The target is a bacterial cupin type-2 domain-containing protein: MIAASIFDLPELIPDREILEILAQSQAIRLERIISTGQTTPRGQWYDQSEFEWVILLQGFAEISYEDGSQVNLQAGDYLLILPHQKHRVEFTSNNPPCIWLAIHYR

The starting design is a 74-residue minibinder: SNQNPDEPTEKEILLMAGIEVLEQLIDELKYNPDFIVFDPSRESLIEFLKGVKEILERILEEEERRRRARKRRQ

Here is the predicted structure of the unmutated complex.
Amino acid sequence: MIAASIFDLPELIPDREILEILAQSQAIRLERIISTGQTTPRGQWYDQSEFEWVILLQGFAEISYEDGSQVNLQAGDYLLILPHQKHRVEFTSNNPPCIWLAIHYR
Amino acid sequence: SNQNPDEPTEKEILLMAGIEVLEQLIDELKYNPDFIVFDPSRESLIEFLKGVKEILERILEEEERRRRARKRRQ
Repeated sequence: MIAASIFDLPELIPDREILEILAQSQAIRLERIISTGQTTPRGQWYDQSEFEWVILLQGFAEISYEDGSQVNLQAGDYLLILPHQKHRVEFTSNNPPCIWLAIHYR
Repeated sequence: SNQNPDEPTEKEILLMAGIEVLEQLIDELKYNPDFIVFDPSRESLIEFLKGVKEILERILEEEERRRRARKRRQ
């Protein structure tokens, strides 16, 4: 069902983000993320040591950074998040669900 | 967002970064036996990632054409 398409969704989508590691080595980790309205809890920031190149494959989303900048994303839009660049998810669409492909690397 | 038409735009820089990391990832999948694939199959994942890379390459070419068109008007 899901072997050939990143767009295939599970039959049941829980109330939390689904994070699925598709492949990894010591140098690179590839993840699919499904968001359905989840956002970063107020007052919290993601802060990670790896580069993250991420593309939104479906849906609409908004990301904000600690410096106050914001980006709105639609399907086909992508970001490069630098090591320790604090960011938070402000909005993710529920209909359609957001499907992200994220590549974490050094 | 890049205001200088002689330099890649911010979008172009992000596309180039994505293409580069996809190339590295595909090479890892093909040639690194320590690369663990959880699901789907390794071959299916390679095929999918190549497709994504091709799409990004096409978008990059289009963005470069748009930037060059803006340069000619200036």

The site is a largely hydrophobic surface formed mostly by β-strands. The binder's first helix lies across target Ile28, Leu30, Trp53, Tyr78 and Ile103. The following loop forms backbone hydrogen bonds with target Leu22 and Gln24, and the second helix returns over target Leu22, Ile6, Leu30 and Trp53. Nothing here is measured: structures and effects on binding alike are computed predictions. Each mutant is built from, and compared with, the best design so far, called the incumbent.

The first mutant, F35M, alters a binder loop residue whose ring rests against target Ala23, Gln24, Ser25 and Ile28. Predicted binding is much stronger, and this mutant becomes the incumbent. Met35 gives up Ile28 but keeps the other contacts, while binder Glu28 now meets Ile28 and hydrogen-bonds to target Ser25. The slimmer, more flexible methionine may leave room for the glutamate to settle against the target.

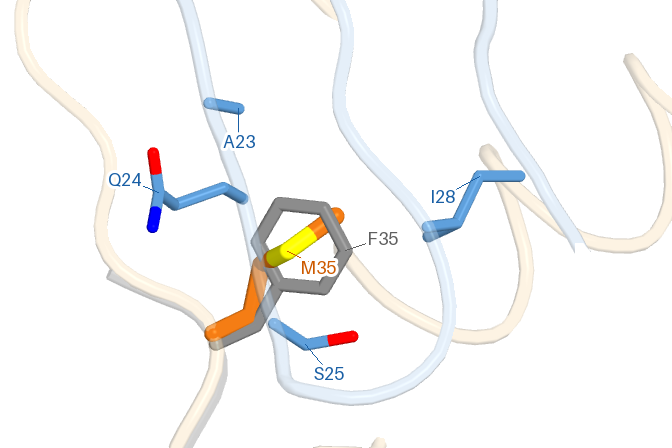
F35M beside target Ala23, Gln24, Ser25 and Ile28, with the old side chain gray, the new one orange and target residues blue. Dashes in these pictures mark polar contacts in a single prediction; the text follows the consensus of the predictions, so the two can differ.

Q24F replaces a glutamine on the first helix that contacts target Ile28. The change is predicted to be tolerated, without clear gain, so the incumbent stays. Phe24 touches target Ala27 as well as Ile28, but the added contact appears to be worth little.

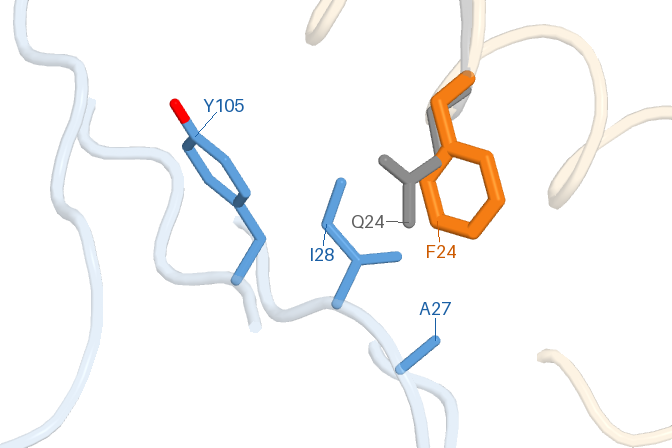
Q24F with target Ala27, Ile28 and Tyr105.

Q24L/L45S alters the same glutamine together with Leu45, which reaches from the second helix to target Leu22 and Leu30. The pair is predicted to be severely damaging. Leu24 only grazes target Ile28 and Ser45 makes no lasting contact, although binder Met35 picks up Ile28. Lost hydrophobic packing at position 45 is a plausible cause, but this mutant cannot separate the two changes.

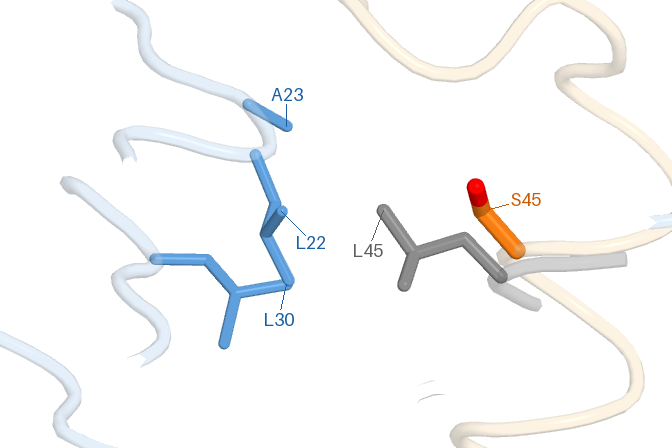
L45S with target Leu22, Ala23 and Leu30.

In K11L/F48I, the residues replaced are Lys11, which brushes target Tyr78, and Phe48, which lies against target Ile6 and Leu101. Predicted binding is much weaker. Leu11 sits more firmly on Tyr78, whereas Ile48 loses Leu101 and scarcely reaches Ile6. The loss on the second helix may outweigh the gain on the first.

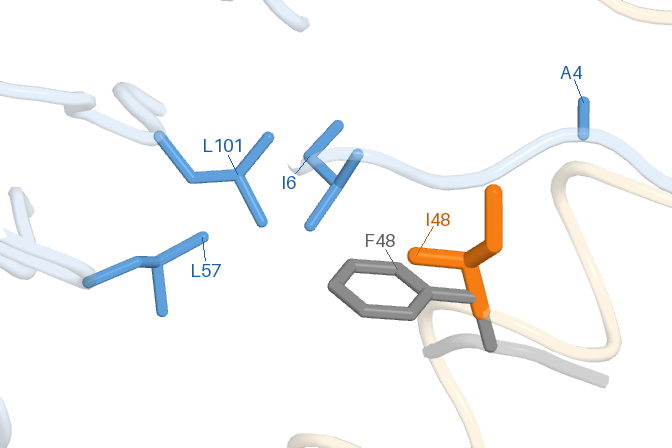
F48I with target Ala4, Ile6, Leu57 and Leu101.

L45A shortens the binder leucine that covers target Leu22 and Leu30. This change alone is predicted to diminish binding greatly. Ala45 has no stable contact with the target, presumably because a methyl group cannot span the distance to the two leucines.

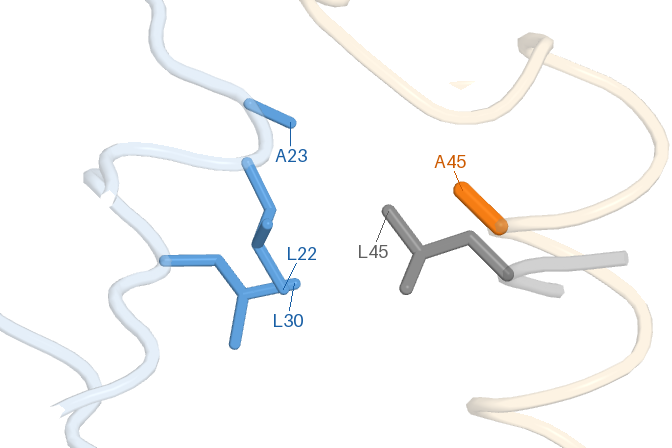
L45A with target Leu22, Ala23 and Leu30.

On the first helix, L15V/G18L replaces a leucine resting on target Tyr78 and a glycine just within reach of target Trp53. The mutant is far inferior by the score. Val15 retains Tyr78 and Leu18 presses on Trp53, but binder Leu14 loses its backbone hydrogen bond to that tryptophan. Binder Leu56 also leaves Trp53, and binder Gln24 leaves target Ile28. Bulk at position 18 may wedge the helix away, although a contribution from Val15 cannot be excluded.

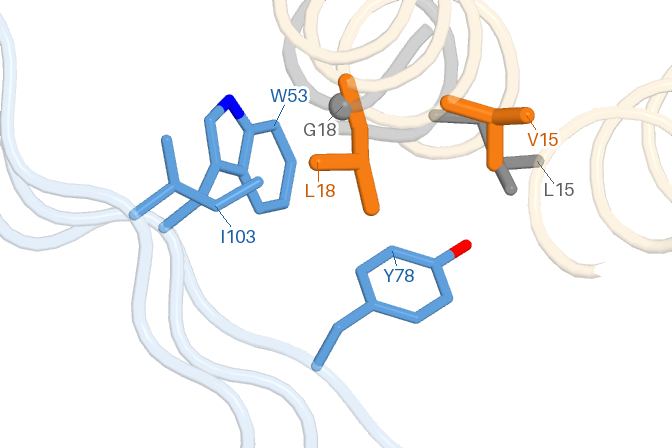
L15V/G18L with target Trp53, Tyr78 and Ile103.

L25F/F48M involves both helices: Leu25 sits among target Ile28, Leu30 and Ile103, and Phe48 against target Ile6 and Leu101. Together the changes are predicted to be highly damaging. Phe25 keeps the leucine's partners and adds target Ala23 and Arg29, while Met48 holds only Ile6. Crowding at 25 or thinner packing at 48 could be responsible; touching more residues need not mean fitting them better.

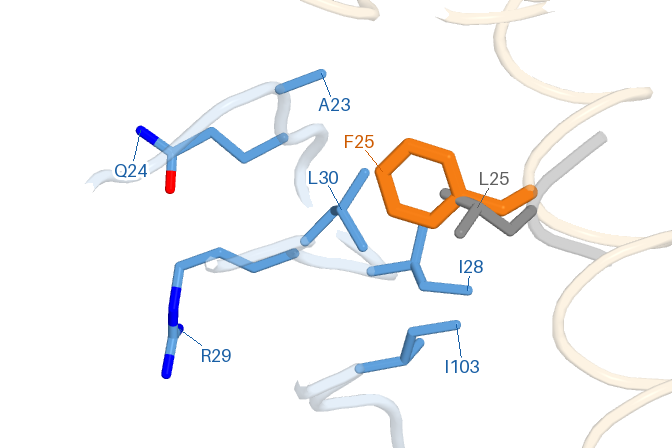
L25F with target Ala23, Ile28, Arg29, Leu30 and Ile103.

L14F/V21W puts two aromatic residues on the first helix. Leu14 contacts target Tyr78 and Leu80 and bonds through its backbone to Trp53, while Val21 nestles among target Trp53, Ile103 and Tyr105. Predicted binding is far weaker. The mutant cannot be placed reliably on the target, so steric overcrowding is only a conjecture, and neither change can be singled out.

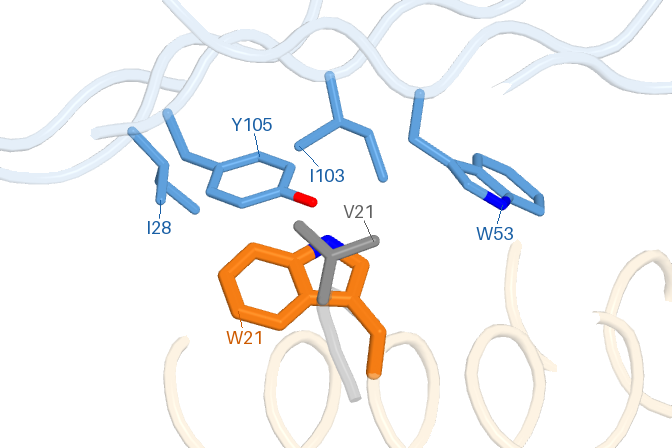
V21W with target Ile28, Trp53, Ile103 and Tyr105.

V21I adds one carbon to the valine facing target Trp53, Ile103 and Tyr105. Predicted binding is essentially unchanged, and the incumbent keeps valine. Ile21 preserves these contacts and extends to target Ile28, which binder Gln24 relinquishes. The gain and loss may simply cancel.

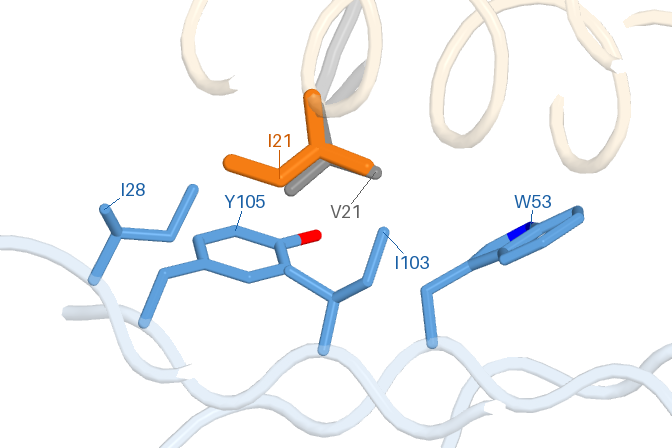
V21I with target Ile28, Trp53, Ile103 and Tyr105.

L56S replaces a leucine on the second helix that leans on target Trp53. The change is predicted to diminish binding sharply. No dependable bound arrangement emerges. A small polar serine would probably leave the indole ring less covered, and might also loosen the packing between the binder's helices.

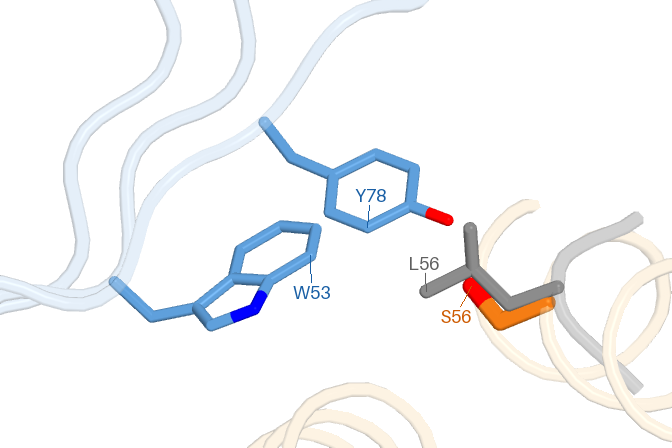
L56S, overlaid on the incumbent's pose, with target Trp53 and Tyr78.

V21D puts aspartate where valine meets target Trp53, Ile103 and Tyr105. By the score, this mutant is far inferior. Its position on the target is uncertain, but a likely reason is the cost of stripping water from a carboxylate among aromatic and aliphatic side chains.

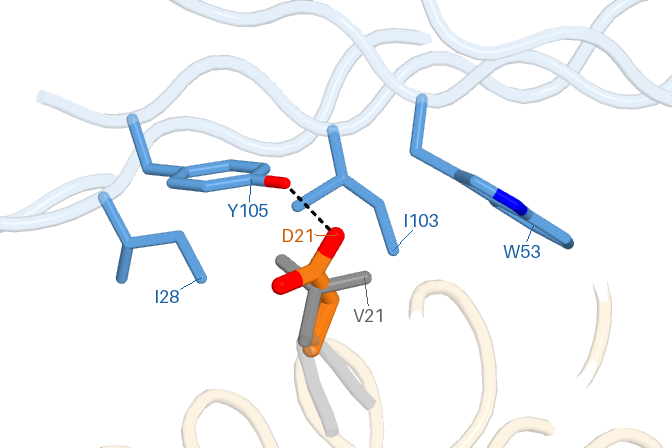
V21D with target Ile28, Trp53, Ile103 and Tyr105.

L45V exchanges the leucine over target Leu22 and Leu30 for another branched hydrophobic residue. Predicted binding is much weaker. Val45 makes only glancing contact with Leu30. Taken with the alanine mutant, this suggests that the position needs leucine's reach as well as its hydrophobicity.

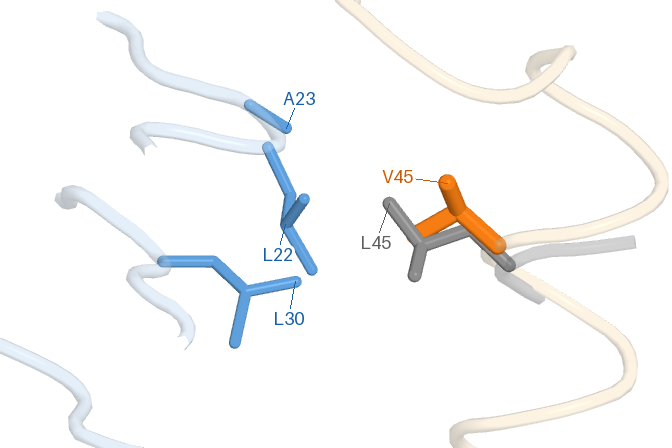
L45V with target Leu22, Ala23 and Leu30.

E28R reverses the charge of the first-helix glutamate that hydrogen-bonds to target Ser25 and touches target Ile28. The reversal is predicted to be very damaging. Arg28 keeps the Ile28 contact but lacks the hydrogen bond, and binder Met35 replaces binder Gln24 against Ile28. The likely difficulty is that an arginine side chain cannot accept a bond from the serine hydroxyl.

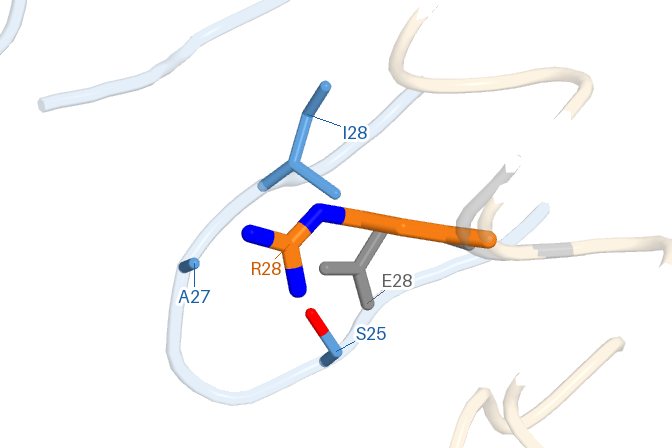
E28R with target Ser25, Ala27 and Ile28.

In the binder's loop, F38N replaces a phenylalanine that lies over target Ile21, Leu22 and Gln24 and pairs its backbone with that of Leu22. The change is predicted to be tolerated, with no advantage, and Phe38 stays. Asn38 loses the ring's packing but keeps the backbone pairing and adds a hydrogen bond to the backbone of target Ile21. Along this strand, polar bonding can apparently stand in for hydrophobic contact.

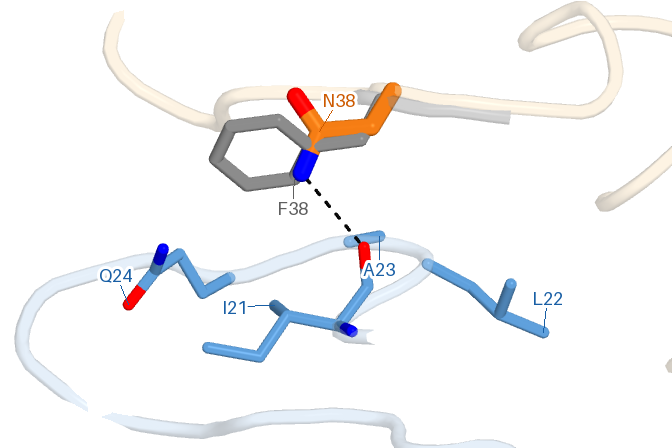
F38N with target Ile21, Leu22, Ala23 and Gln24.

E28L puts leucine in place of the glutamate that engages target Ser25 and Ile28. Predicted binding is weaker, though the drop is smaller than with arginine. Leu28 still touches Ile28, binder Met35 again takes over from binder Gln24 there, and the bond to Ser25 is gone. That both replacements lose this bond supports its importance; arginine's charge or length may impose a further cost.

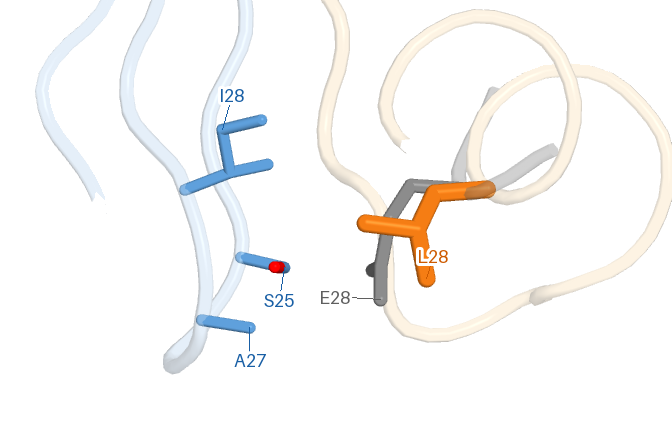
E28L with target Ser25, Ala27 and Ile28.

I55Y alters an isoleucine on the second helix that has no persistent contact with the target. The change is predicted to boost binding, and F35M/I55Y becomes the incumbent. Tyr55 lies against the target's Ile55 and Gly76 and hydrogen-bonds to the Gly76 backbone. Binder Phe48 gains target Leu57 and binder Leu56 gains target Tyr78, although binder Leu14 loses its bond to target Trp53. The longer side chain seems to provide an anchor beyond isoleucine's reach.

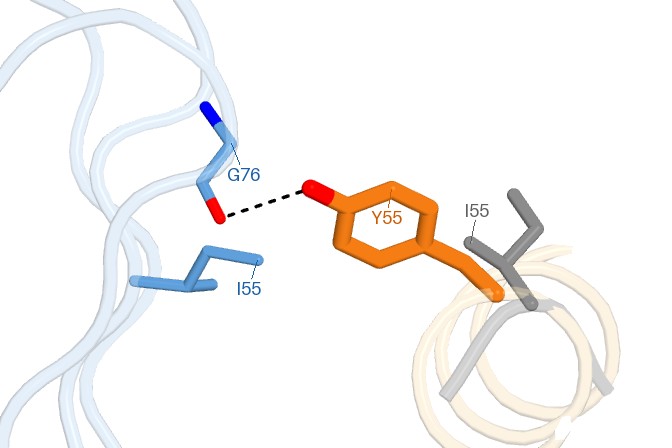
Binder change I55Y with target Ile55 and Gly76.

F48L replaces the second-helix ring that now contacts target Ile6 and Leu57. The mutant is about level by the score, so the incumbent stands. Leu48 keeps Ile6 and trades Leu57 for target Leu101, suggesting that aromaticity is dispensable here. Isoleucine and methionine appear only alongside other changes and in an earlier incumbent, so they cannot be ranked directly against leucine.

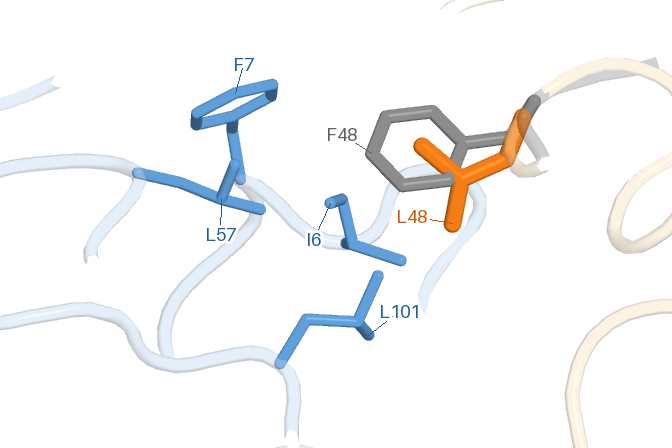
F48L with target Ile6, Phe7, Leu57 and Leu101.

Y55F removes the hydroxyl from the tyrosine that touches target Ile55 and bonds to target Gly76. This is predicted to diminish binding. Phe55 has no sustained target contact and binder Phe48 leaves target Leu57, although the bond from binder Leu14 to target Trp53 returns. The hydroxyl probably holds the ring in place, so that bond and packing disappear together.

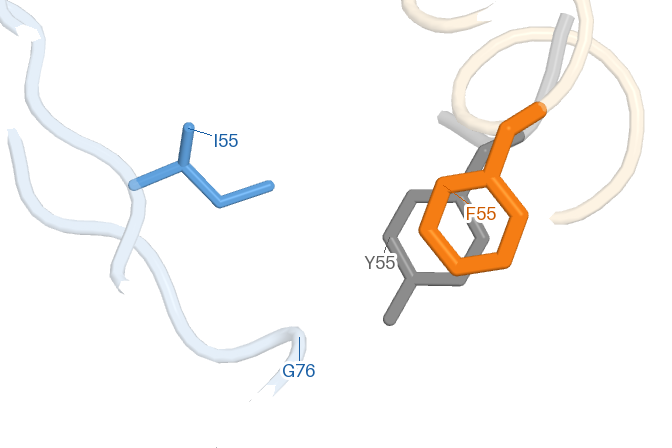
Binder change Y55F with target Ile55 and Gly76.

L14T/D39F alters Leu14 on the first helix, which contacts target Tyr78 and Leu80, and Asp39 in the loop, which skims target Leu22. The pair is predicted to be advantageous, and both changes enter the incumbent. Thr14 touches target Tyr78 and Leu79 and regains the backbone hydrogen bond to Trp53. Phe39 spreads over target Ala4, Ser5, Ile6 and Leu22 and pairs its backbone with that of Leu22. Binder Pro40 gains target Ala4 and binder Phe48 gains target Phe7, while binder Glu28 leaves target Ile28. Either the loop's wider grip or the restored bond could explain the gain, since neither change is tested alone.

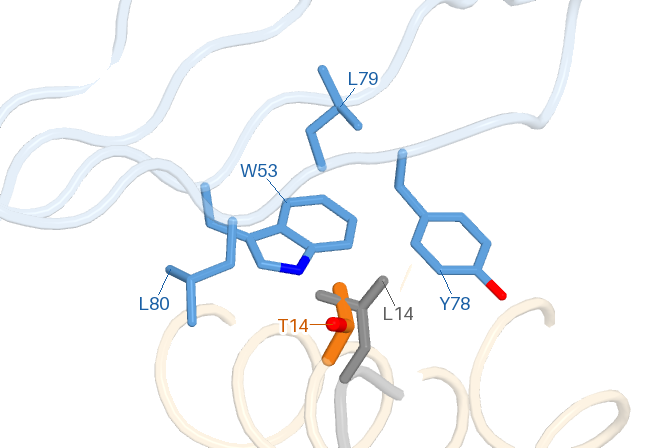
L14T with target Trp53, Tyr78, Leu79 and Leu80.

The best design overall is L14T/F35M/D39F/I55Y, with a confidently modelled interface and much stronger predicted binding than the starting design.

Its sequence is: SNQNPDEPTEKEITLMAGIEVLEQLIDELKYNPDMIVFFPSRESLIEFLKGVKEYLERILEEEERRRRARKRRQ

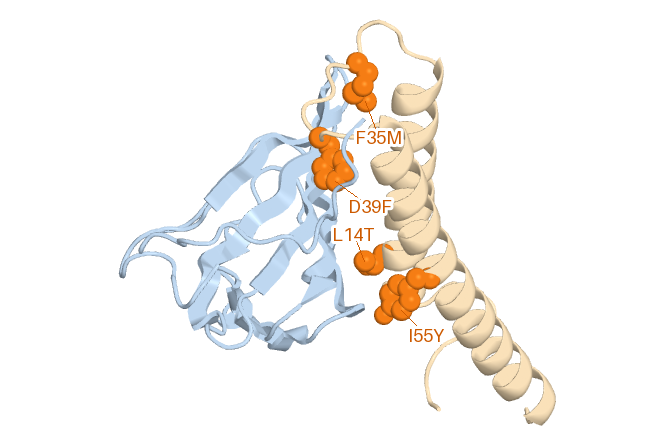
The final complex, with the target pale blue, the binder pale orange and side chains that differ from the start as orange spheres.

Against this target, the predictions favor a closely fitted hydrophobic core with specific hydrogen bonds around it. On the binder's first helix, they favor valine or isoleucine at 21, facing target Trp53, Ile103 and Tyr105, and glutamate at 28 to bond with target Ser25. Binder Leu15, Leu22 and Leu25 complete the packing, while position 24 accepts glutamine or phenylalanine. On the second helix, they favor leucine at 45 to reach target Leu30, phenylalanine or leucine at 48 over target Ile6, tyrosine at 55 to bond with target Gly76, and leucine at 56 against target Trp53.

In the loop, the favored designs pair their backbone with target Leu22 and Gln24 and carry methionine at 35, while position 38 accepts phenylalanine or asparagine. Binder Phe39 and Thr14 are supported as a pair.

The predictions argue against short side chains at 45, serine at 56, aspartate at 21, and removal of the hydrogen-bonding groups at 28 and 55. They also suggest caution with added bulk at 14, 18 and 25, or tryptophan at 21, although that evidence comes entirely from double mutants.